Side-chain changes in a nanobody against a phage tail fibre protein

A lone arginine stands out in a site otherwise rich in acidic and polar residues. The site spans strands, loops and a helical lysine of the target, a phage tail fibre protein N-terminal domain-containing protein. The binder is a 120-residue nanobody with three binding loops, CDR1 to CDR3. All structures and shifts in binding described here are computed, and none has been checked by experiment.

Target sequence: MSVEKNKNVIITKKAREKLVKARAGAIQLPKIAGMAFGNGGVEADGTVKPPIDTQNGLTNELFRKEVDGYSFPADTTCRYECTLAENELVGEEISEIGLYDEEGDIVCIKTFMRKGKDDDVEQTYTLDDIF

Starting nanobody: QVQLVESGGGLVQAGGSLRLSCAASGSIFRINIMGWYRQAPGKQREVVATSNIYGDTNYADSVKGRFTISRDNDKNTVDLQMNNLKPEDTADYYCRALVLSRSKSWGYYWGQGTQVTVSS

Modelled complex:
């Protein structure tokens, strides 16, 4: 698995387990189904918390929904897009997102500085699955 | 569909203990996350503790070391052992689960809540 180093982005241990099993033919690799959103990506002082290598989920998942779609901006990159509607996560301070597969397991996680969600806007998030 | 039923709430003196239980039933294929949330009067609902299907747990800072979440995947139950209770733990406690239904859709489900009152 080839991922550009970013301390605030990881491939989860569960995802790596599924990848090695699928390559061996022991399972079929579940498709990416959606994106999960949380507010546990920062410390109390606002400092972004890098996810740890053994993490299998968001620190505090608030919401999840199916992705709007995907695209291939590069040969080994699949970009997933998910838009929070005006009425979703209103009043929350989002600081972590992840992709989840059809089994509901988080496969990758990105943490970032808090982004507030107001009731009069949509917010679109992307997360790249890079090999 | 899917229902969550909580039990175990009540009145307890500060320093005491309570054990909450939640059972999930209905058209369930898989439950990935079960957890406990609480809402005190006039406050927003907050996460207390969660457990995923693999046994990973997370706790709010305010309850670490006092509360223990445990989960039985065979019975689709989750318990919250609450020790050394404080008046600020007074709240309605809600069970929440992330469920894949037999129709292959994910959803969050909530119980109706159980009241915990801690007197000083």
């Amino acid at each position: 698995m080839s991922v550009e180093k970013n301390k605030n982005v990881i491939i989860t241990k569960k995802a790596r387990e599924k990848l090695v099993k699928a390559r061996a033919g022991a399972i079929q690799l579940p498709k990416i189904a959606g994106m999960a959103f949380g507010n546990g990506g920062v410390e109390a002082d606002g400092t972004v918390k890098p996810p740890i290598d053994t993490q299998n989920g968001l620190t505090n998942e608030l919401f999840r929904k199916e992705v709007d779609g995907y695209s291939f901006p590069a040969d080994t990159t699949c970009r997933y897009e998910c838009t929070l509607a005006e009425n979703e996560l209103v009043g929350e301070e989002i600081s972590e997102i992840g992709l989840y597969d059809e089994e509901g397991d988080i496969v990758c996680i990105k943490t970032f500085m808090r982004k507030g969600k107001d009731d009069d806007v949509e917010q679109t998030y992307t997360l790249d699955d890079i090999f | 569909q899917v229902q969550l039923v909580e039990s175990g709430g009540g009145l307890v003196q500060a320093g005491g203990s309570l054990r909450l239980s939640c059972a999930a039933s209905g058209s369930i294929f898989r439950i990935n996350i079960m957890g406990w949330y609480r809402q005190a009067p006039g406050k927003q609902r907050e996460v207390v503790a969660t457990s995923n299907i693999y046994g990973d747990t997370n706790y709010a800072d305010s309850v670490k070391g006092r509360f223990t979440i445990s989960r039985d995947n065979d019975k689709n139950t989750v318990d919250l052992q609450m020790n050394n209770l404080k008046p600020e733990d007074t709240a309605d406690y809600y069970c929440r689960a992330l469920v894949l239904s037999r129709s292959k859709s994910w959803g969050y489900y909530w119980g109706q809540g159980t009241q915990v009152t801690v007197s000083s």

Each chain is numbered sequentially, without an antibody numbering scheme. Every trial alters the nanobody and is compared with the parent sequence, meaning the best design up to that point.

Trial 1. Note on Arg30Leu + Arg96Tyr + Tyr108Lys: predicted binding goes down. The changes remove an arginine from CDR1 and another from CDR3, and replace a CDR3 aromatic ring with a lysine. Neither the starting design nor the variant can be placed reliably on the target, so no contacts are available to explain the decline. The starting design remains the parent sequence.

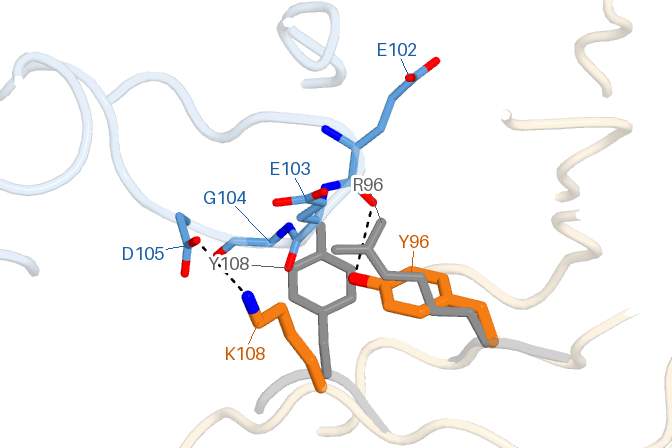
Tyr108Lys and Arg96Tyr near target Glu102, Glu103, Gly104 and Asp105, with the old binder laid onto the new pose; old side chains are gray, new ones orange and target residues blue. Throughout, dashed lines are the polar contacts of just the one model drawn; the text goes by what most predictions agree on, which may be fewer bonds.

Trial 2. The call for Trp106Gln is that modelled binding is up. With tryptophan at this CDR3 position, the nanobody has no well-defined placement. With glutamine it acquires one: Gln106 hydrogen-bonds to target Arg64 and the backbone of target Asp101, and lies against target Tyr100. An amide can both accept and donate hydrogen bonds, which probably suits this polar spot better than a bulky indole does. The change is carried forward.

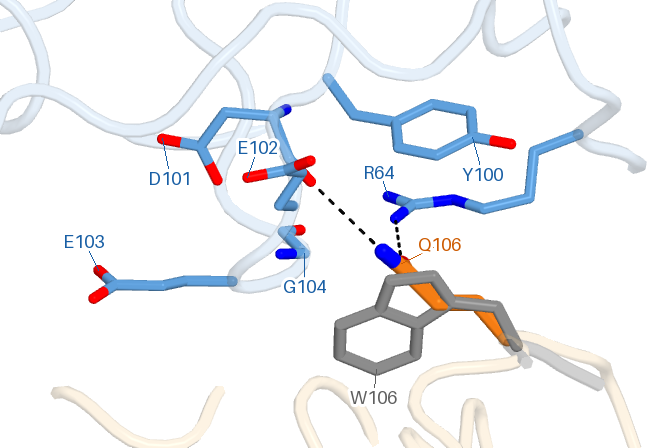
Trp106Gln with target Arg64, Tyr100 and Asp101 through Gly104.

Trial 3. Arg30Leu, now alone, is annotated as strongly affinity-reducing in the prediction. In the parent sequence, Arg30 of CDR1 forms a salt bridge with target Asp105. Leucine has neither the charge nor the reach to replace it, and the complex loses its defined arrangement. The arginine appears to help anchor CDR1 on this acidic loop, and it stays.

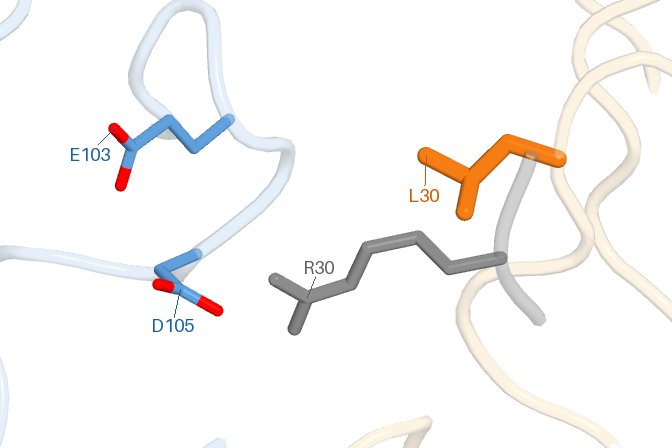
Arg30Leu with target Glu103 and Asp105.

Trial 4. We would call Asn32His a predicted winner for binding. Asn32 in CDR1 hydrogen-bonds to the backbone of target Glu103 and Gly104 and touches Gly104. Histidine keeps only the Glu103 bond but rests against both Gly104 and Asp105, suggesting that a polar ring covers this loop more fully. Elsewhere, binder Tyr54 shifts its packing from target Asp105 to Asn56, and binder Tyr108 gains contact with target Leu62. His32 joins the parent sequence.

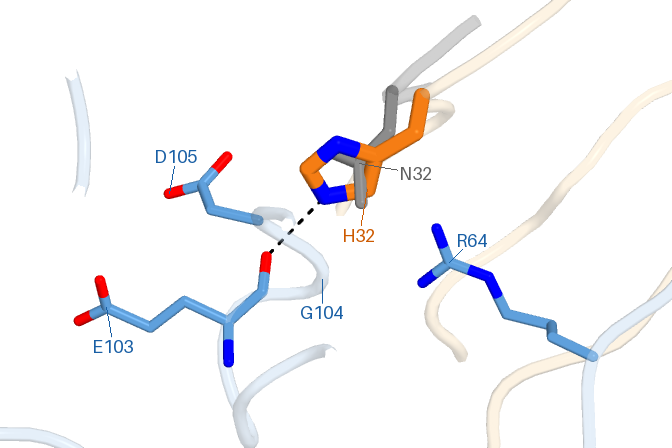
Asn32His with target Arg64, Glu103, Gly104 and Asp105.

Trial 5. With Leu98Tyr, computed binding goes down sharply. Leu98 in CDR3 sits against target Arg64, whose long side chain offers some nonpolar surface. The tyrosine variant has no dependable binding geometry. Crowding by the larger, rigid ring is a plausible cause, particularly as binder Gln106 engages the same arginine. Leucine is retained.

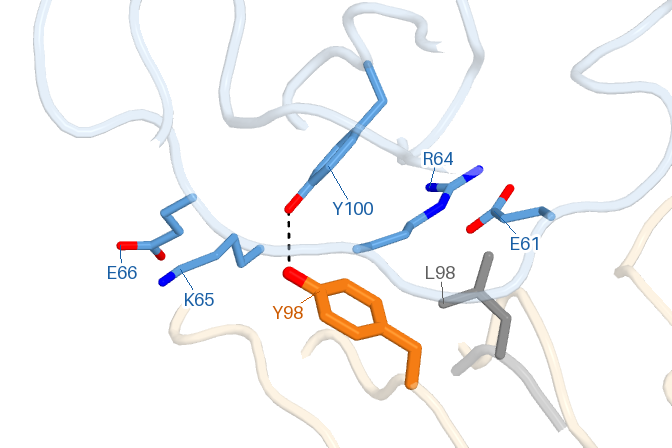
Leu98Tyr with target Glu61, Arg64, Lys65, Glu66 and Tyr100.

Trial 6. For Arg30His, the call is that predicted binding is far down. In the current parent sequence, binder Arg30 hydrogen-bonds to the backbone of target Glu103. With histidine, which is shorter and mostly uncharged, the nanobody no longer settles on the target. Taken with the leucine result, this suggests a need for arginine's length or charge that polarity alone does not meet. Arg30 is kept.

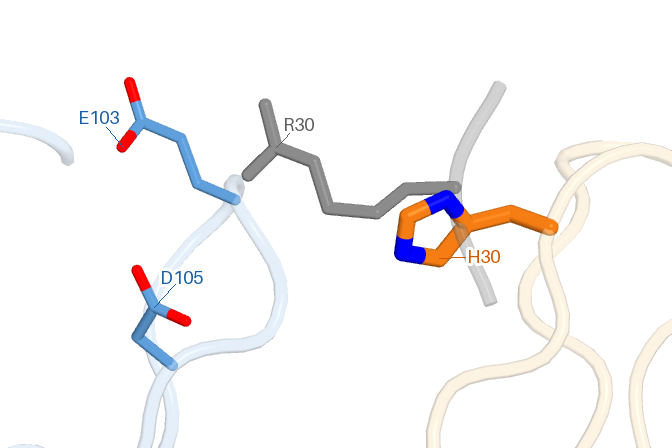
Arg30His with target Glu103 and Asp105.

Trial 7. The annotation for Ser101Thr is affinity-enhancing, as modelled. Neither serine nor threonine at this CDR3 position makes lasting contact with the target, so the contacts do not explain the gain. Threonine's branched side chain might restrict the loop's shape, but that is conjecture. Thr101 enters the parent sequence.

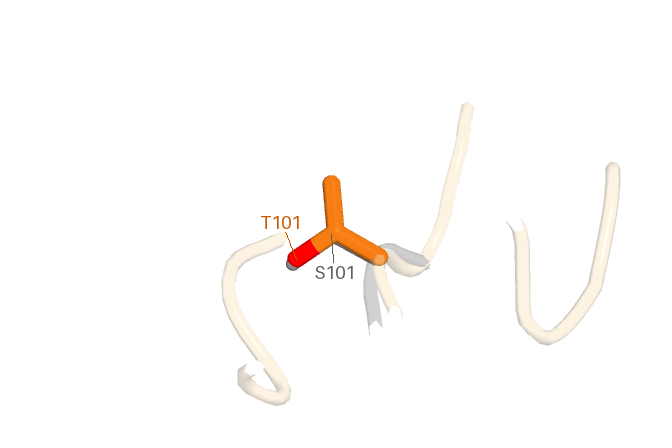
Ser101Thr, with no target residue close enough to be drawn.

Trial 8. We would call His32Asn a loser for predicted binding. The returning asparagine touches target Gly104 and hydrogen-bonds to its backbone, but lacks histidine's bond to the Glu103 backbone and its packing on Asp105. The comparison agrees with trial 4 and supports the inference that broader coverage of this target loop helps. His32 remains.

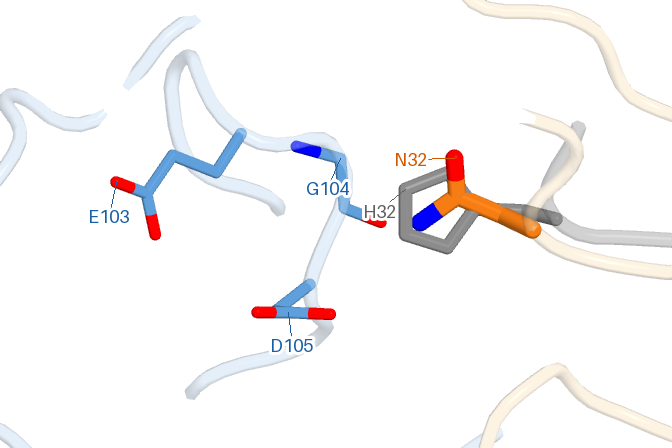
His32Asn with target Glu103, Gly104 and Asp105.

Trial 9. Note on His32Ser + Asn58His + Leu100Asn: expected binding falls steeply. In the parent sequence, binder His32 and Leu100 both engage target Glu103, while Asn58 in CDR2 only grazes target Asn60. The variant cannot be positioned with confidence. Shrinking one Glu103 partner and making the other polar may loosen the hold on that loop, although the three effects cannot be separated. None of the changes is adopted.

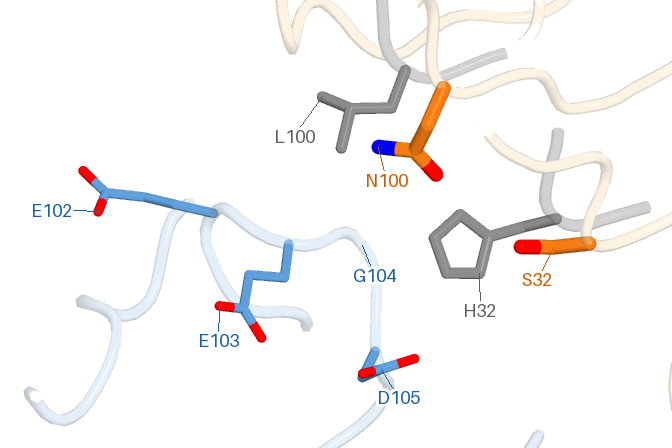
His32Ser and Leu100Asn with target Glu102, Glu103, Gly104 and Asp105.

Trial 10. The call for His32Tyr + Asn58Tyr + Tyr108Leu is that computed binding is well down. The nanobody shifts on the target. Its Tyr32 meets target Arg64 instead of the acidic loop, and its Tyr58 meets target Thr59. Binder Leu108 merely brushes target Leu62, whereas tyrosine packs against Leu62 and Phe63 and hydrogen-bonds to Glu61. Binder Ile33 and Tyr37 gain contact with target Asn60, and binder Thr50 bonds to the target Thr59 backbone. These gains apparently do not offset the losses, which include binder Tyr54, Arg96 and Leu98 leaving target Lys14, Leu62 and Arg64, respectively. The set is discarded, with no single change identifiable as the cause.

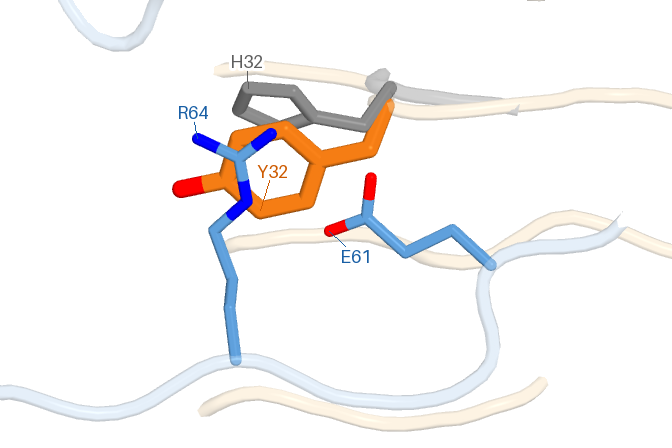
His32Tyr with target Glu61 and Arg64, the old binder laid onto the new pose.

Trial 11. Tyr54Ile is annotated as heavily reducing predicted affinity. Binder Tyr54, in CDR2, lies against target Lys14 and Asn56 and hydrogen-bonds to target Asp105, linking the helix with two loops. Isoleucine offers neither a flat ring nor a hydroxyl, and no reliable complex emerges. The position probably needs more than hydrophobic bulk, and tyrosine stays.

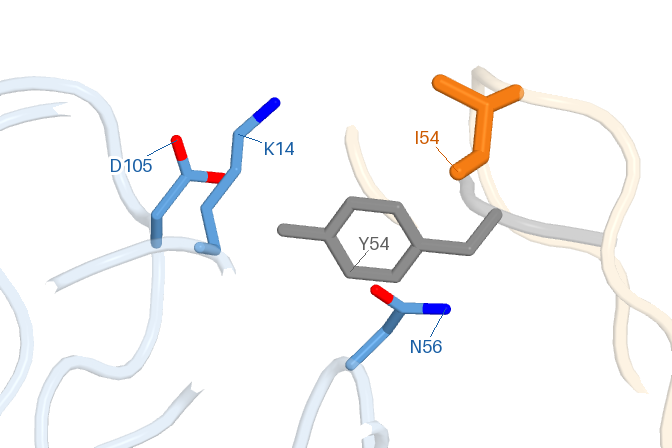
Tyr54Ile with target Lys14, Asn56 and Asp105.

Trial 12. We would count Arg96Ala as a loser for modelled binding. Arg96 in CDR3 hydrogen-bonds to the backbone of target Leu62, while alanine makes no persistent target contact. The penalty is smaller than for the changes at binder Arg30 or Tyr54, suggesting that this bond has a supporting role. The parent sequence keeps Arg96.

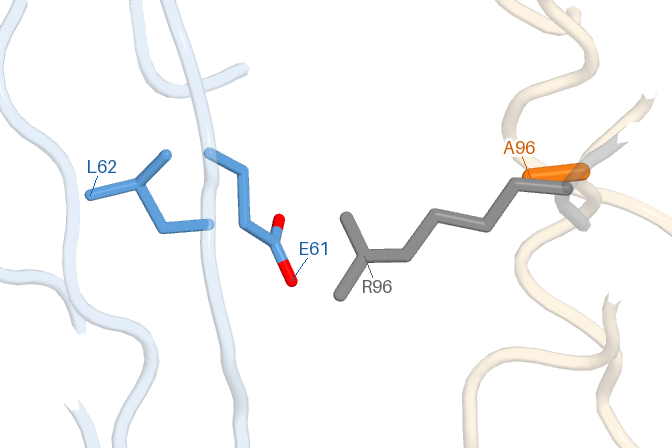
Arg96Ala with target Glu61 and Leu62.

Trial 13. With Tyr108Met, predicted binding goes down by a wide margin. Tyr108 in CDR3 hydrogen-bonds to target Glu61 and rests on the neighbouring strand residues Leu62 and Phe63. Methionine is hydrophobic but flexible and lacks a hydroxyl, and the variant finds no settled orientation. This isolated change suggests that the ring, the hydroxyl or both are important. Tyr108 is retained.

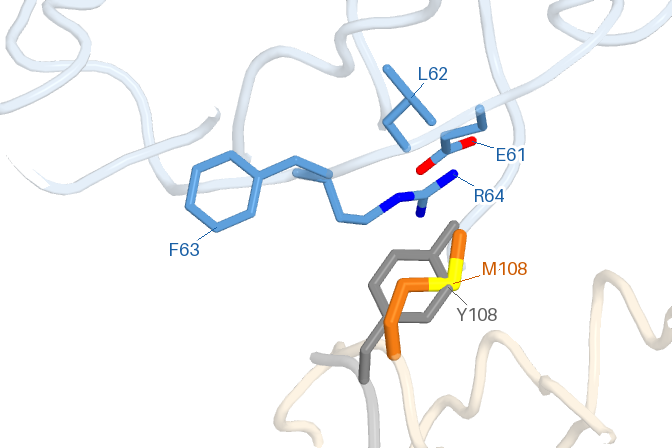
Tyr108Met with target Glu61, Leu62, Phe63 and Arg64.

Trial 14. For Ile33Arg + Tyr54Gln + Tyr108Trp, the call is that expected binding is much lower. Ile33 in CDR1 packs against target Glu61, and the two binder tyrosines make the contacts described in trials 11 and 13. After the changes, the nanobody's placement is uncertain. An arginine might be expected to suit a glutamate, but any benefit is hidden in a variant that also gives up both tyrosines. The parent sequence is unchanged.

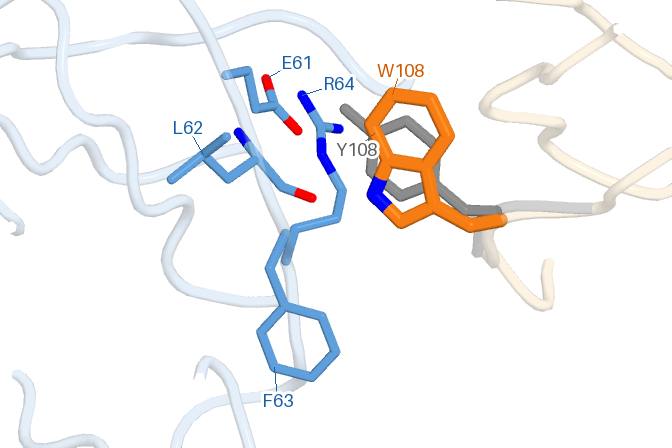
Tyr108Trp with target Glu61, Leu62, Phe63 and Arg64, the variant laid onto the earlier design's pose.

Trial 15. The annotation for Ile31Val + Asp56Glu + Ser105Lys is strongly affinity-enhancing, by prediction. Binder positions 31 in CDR1 and 105 in CDR3 make no sustained target contact before or after. In CDR2, Asp56 also makes none, but the longer Glu56 packs against target Gln55 and Asn56 and hydrogen-bonds to the backbone of target Asn56 and Gly57. Binder Asn58 also gains contact with target Thr59. Glutamate's extra reach is a likely explanation, although no variant isolates it. All three changes are carried forward.

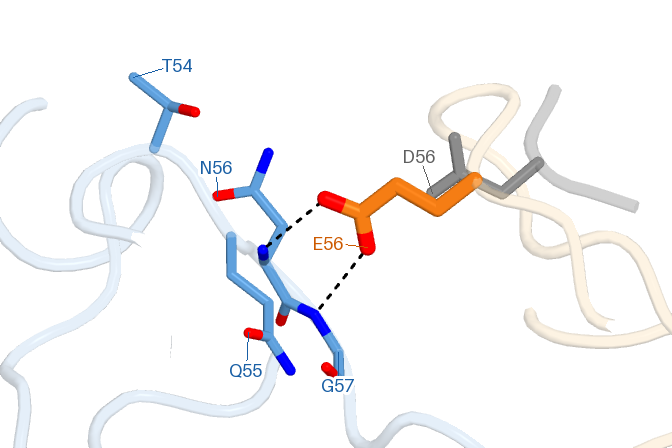
Asp56Glu with target Thr54, Gln55, Asn56 and Gly57.

Trial 16. We would call Tyr54Pro + Glu56Met + Leu98His a heavy loser for predicted binding. The changes remove the binder tyrosine that spans target Lys14, Asn56 and Asp105, the carboxylate that bonds to the target loop backbone, and the leucine against target Arg64. No trustworthy arrangement of the complex remains. Positions 54 and 98 have each proved sensitive alone, so the result says little about methionine at 56. The set is dropped.

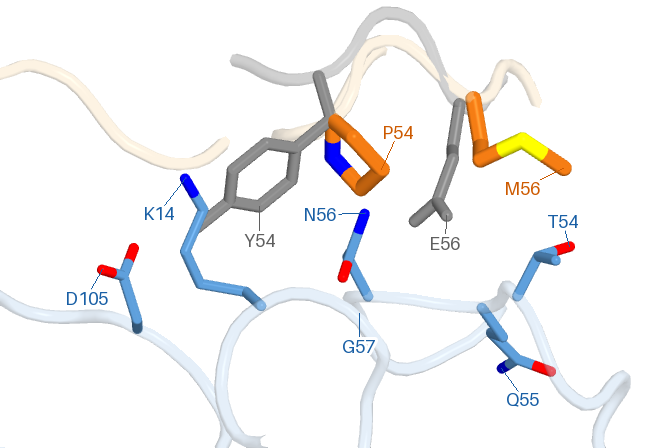
Glu56Met and Tyr54Pro with target Lys14, Thr54 through Gly57 and Asp105, the variant laid onto the earlier design's pose.

Trial 17. Note on Val31Ile + His32Asn + Gln106Trp: modelled binding drops substantially. All three positions revert to their starting residues, with binder position 31 still off the target. Binder Asn32 has only a bond to the target Gly104 backbone. Binder Trp106 leans on target Arg64 and Gly104 but lacks glutamine's hydrogen bonds and its contact with target Tyr100. Binder Leu100 leaves target Glu103, while framework Val47 reaches target Asn60. The outcome fits trials 2 and 8, and the reversions are not kept.

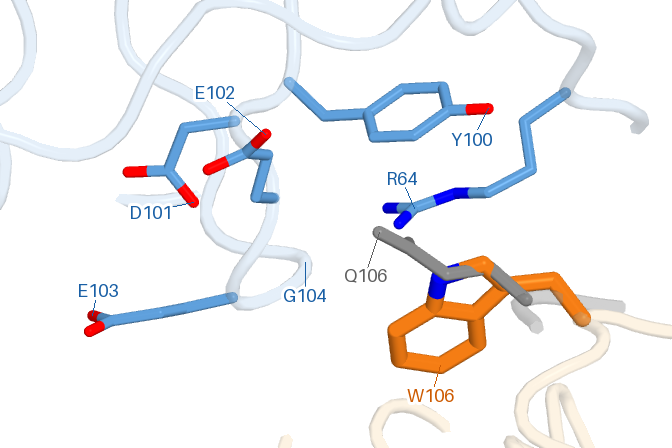
Gln106Trp with target Arg64, Tyr100 and Asp101 through Gly104.

Trial 18. The call for Arg96Tyr is that computed binding is down. The binder's hydrogen bond to the target Leu62 backbone disappears, and tyrosine establishes no stable contact in its place. Since both a small and a large replacement fall short, arginine's flexible reach and donor groups seem more relevant than size. Arg96 stays.

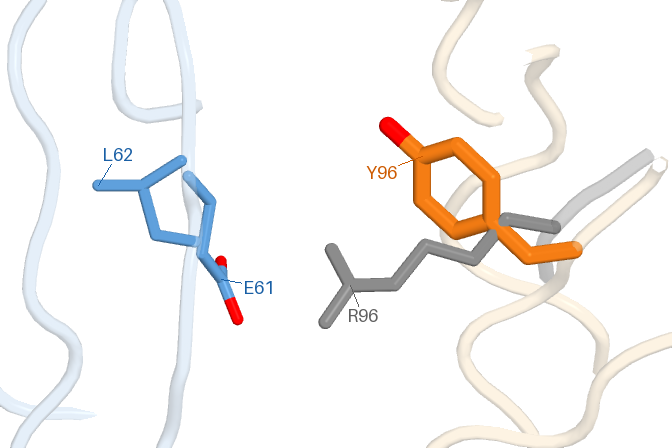
Arg96Tyr with target Glu61 and Leu62.

The best design overall is that of trial 15, carrying Ile31Val + Asn32His + Asp56Glu + Ser101Thr + Ser105Lys + Trp106Gln. It is predicted to bind far better than the starting nanobody, and its interface is modelled with confidence.

Final nanobody: QVQLVESGGGLVQAGGSLRLSCAASGSIFRVHIMGWYRQAPGKQREVVATSNIYGETNYADSVKGRFTISRDNDKNTVDLQMNNLKPEDTADYYCRALVLTRSKKQGYYWGQGTQVTVSS

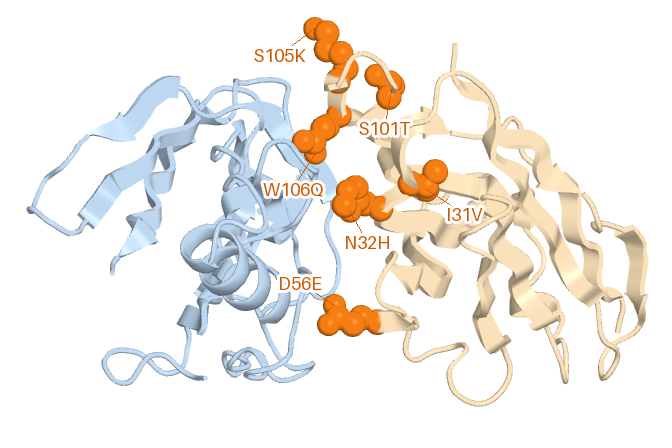
The whole final complex, with the target in pale blue, the binder in pale orange and side chains that differ from the start as orange spheres.

The predictions favor a binder that hydrogen-bonds to the target's exposed backbone while packing closely beside it. At the acidic loop around target Glu103, they favor a long, positive arginine at binder position 30 and a histidine ring at 32, with Leu100 alongside. Target Arg64 is best served by a glutamine amide at binder position 106 and a compact leucine at 98.

Along target Glu61 to Phe63, the preferred binder residues are Tyr108, for packing and a hydrogen bond, and Arg96, for the backbone, with Ile33 adding contact. In CDR2, the predictions favor tyrosine at 54 and, on less direct evidence, a glutamate at 56 long enough to reach the backbone of target Asn56 and Gly57. They argue against replacing the interface arginines, exchanging either tyrosine for a nonaromatic hydrophobic residue, returning binder position 32 to asparagine, or placing bulky rings at binder positions 98 and 106.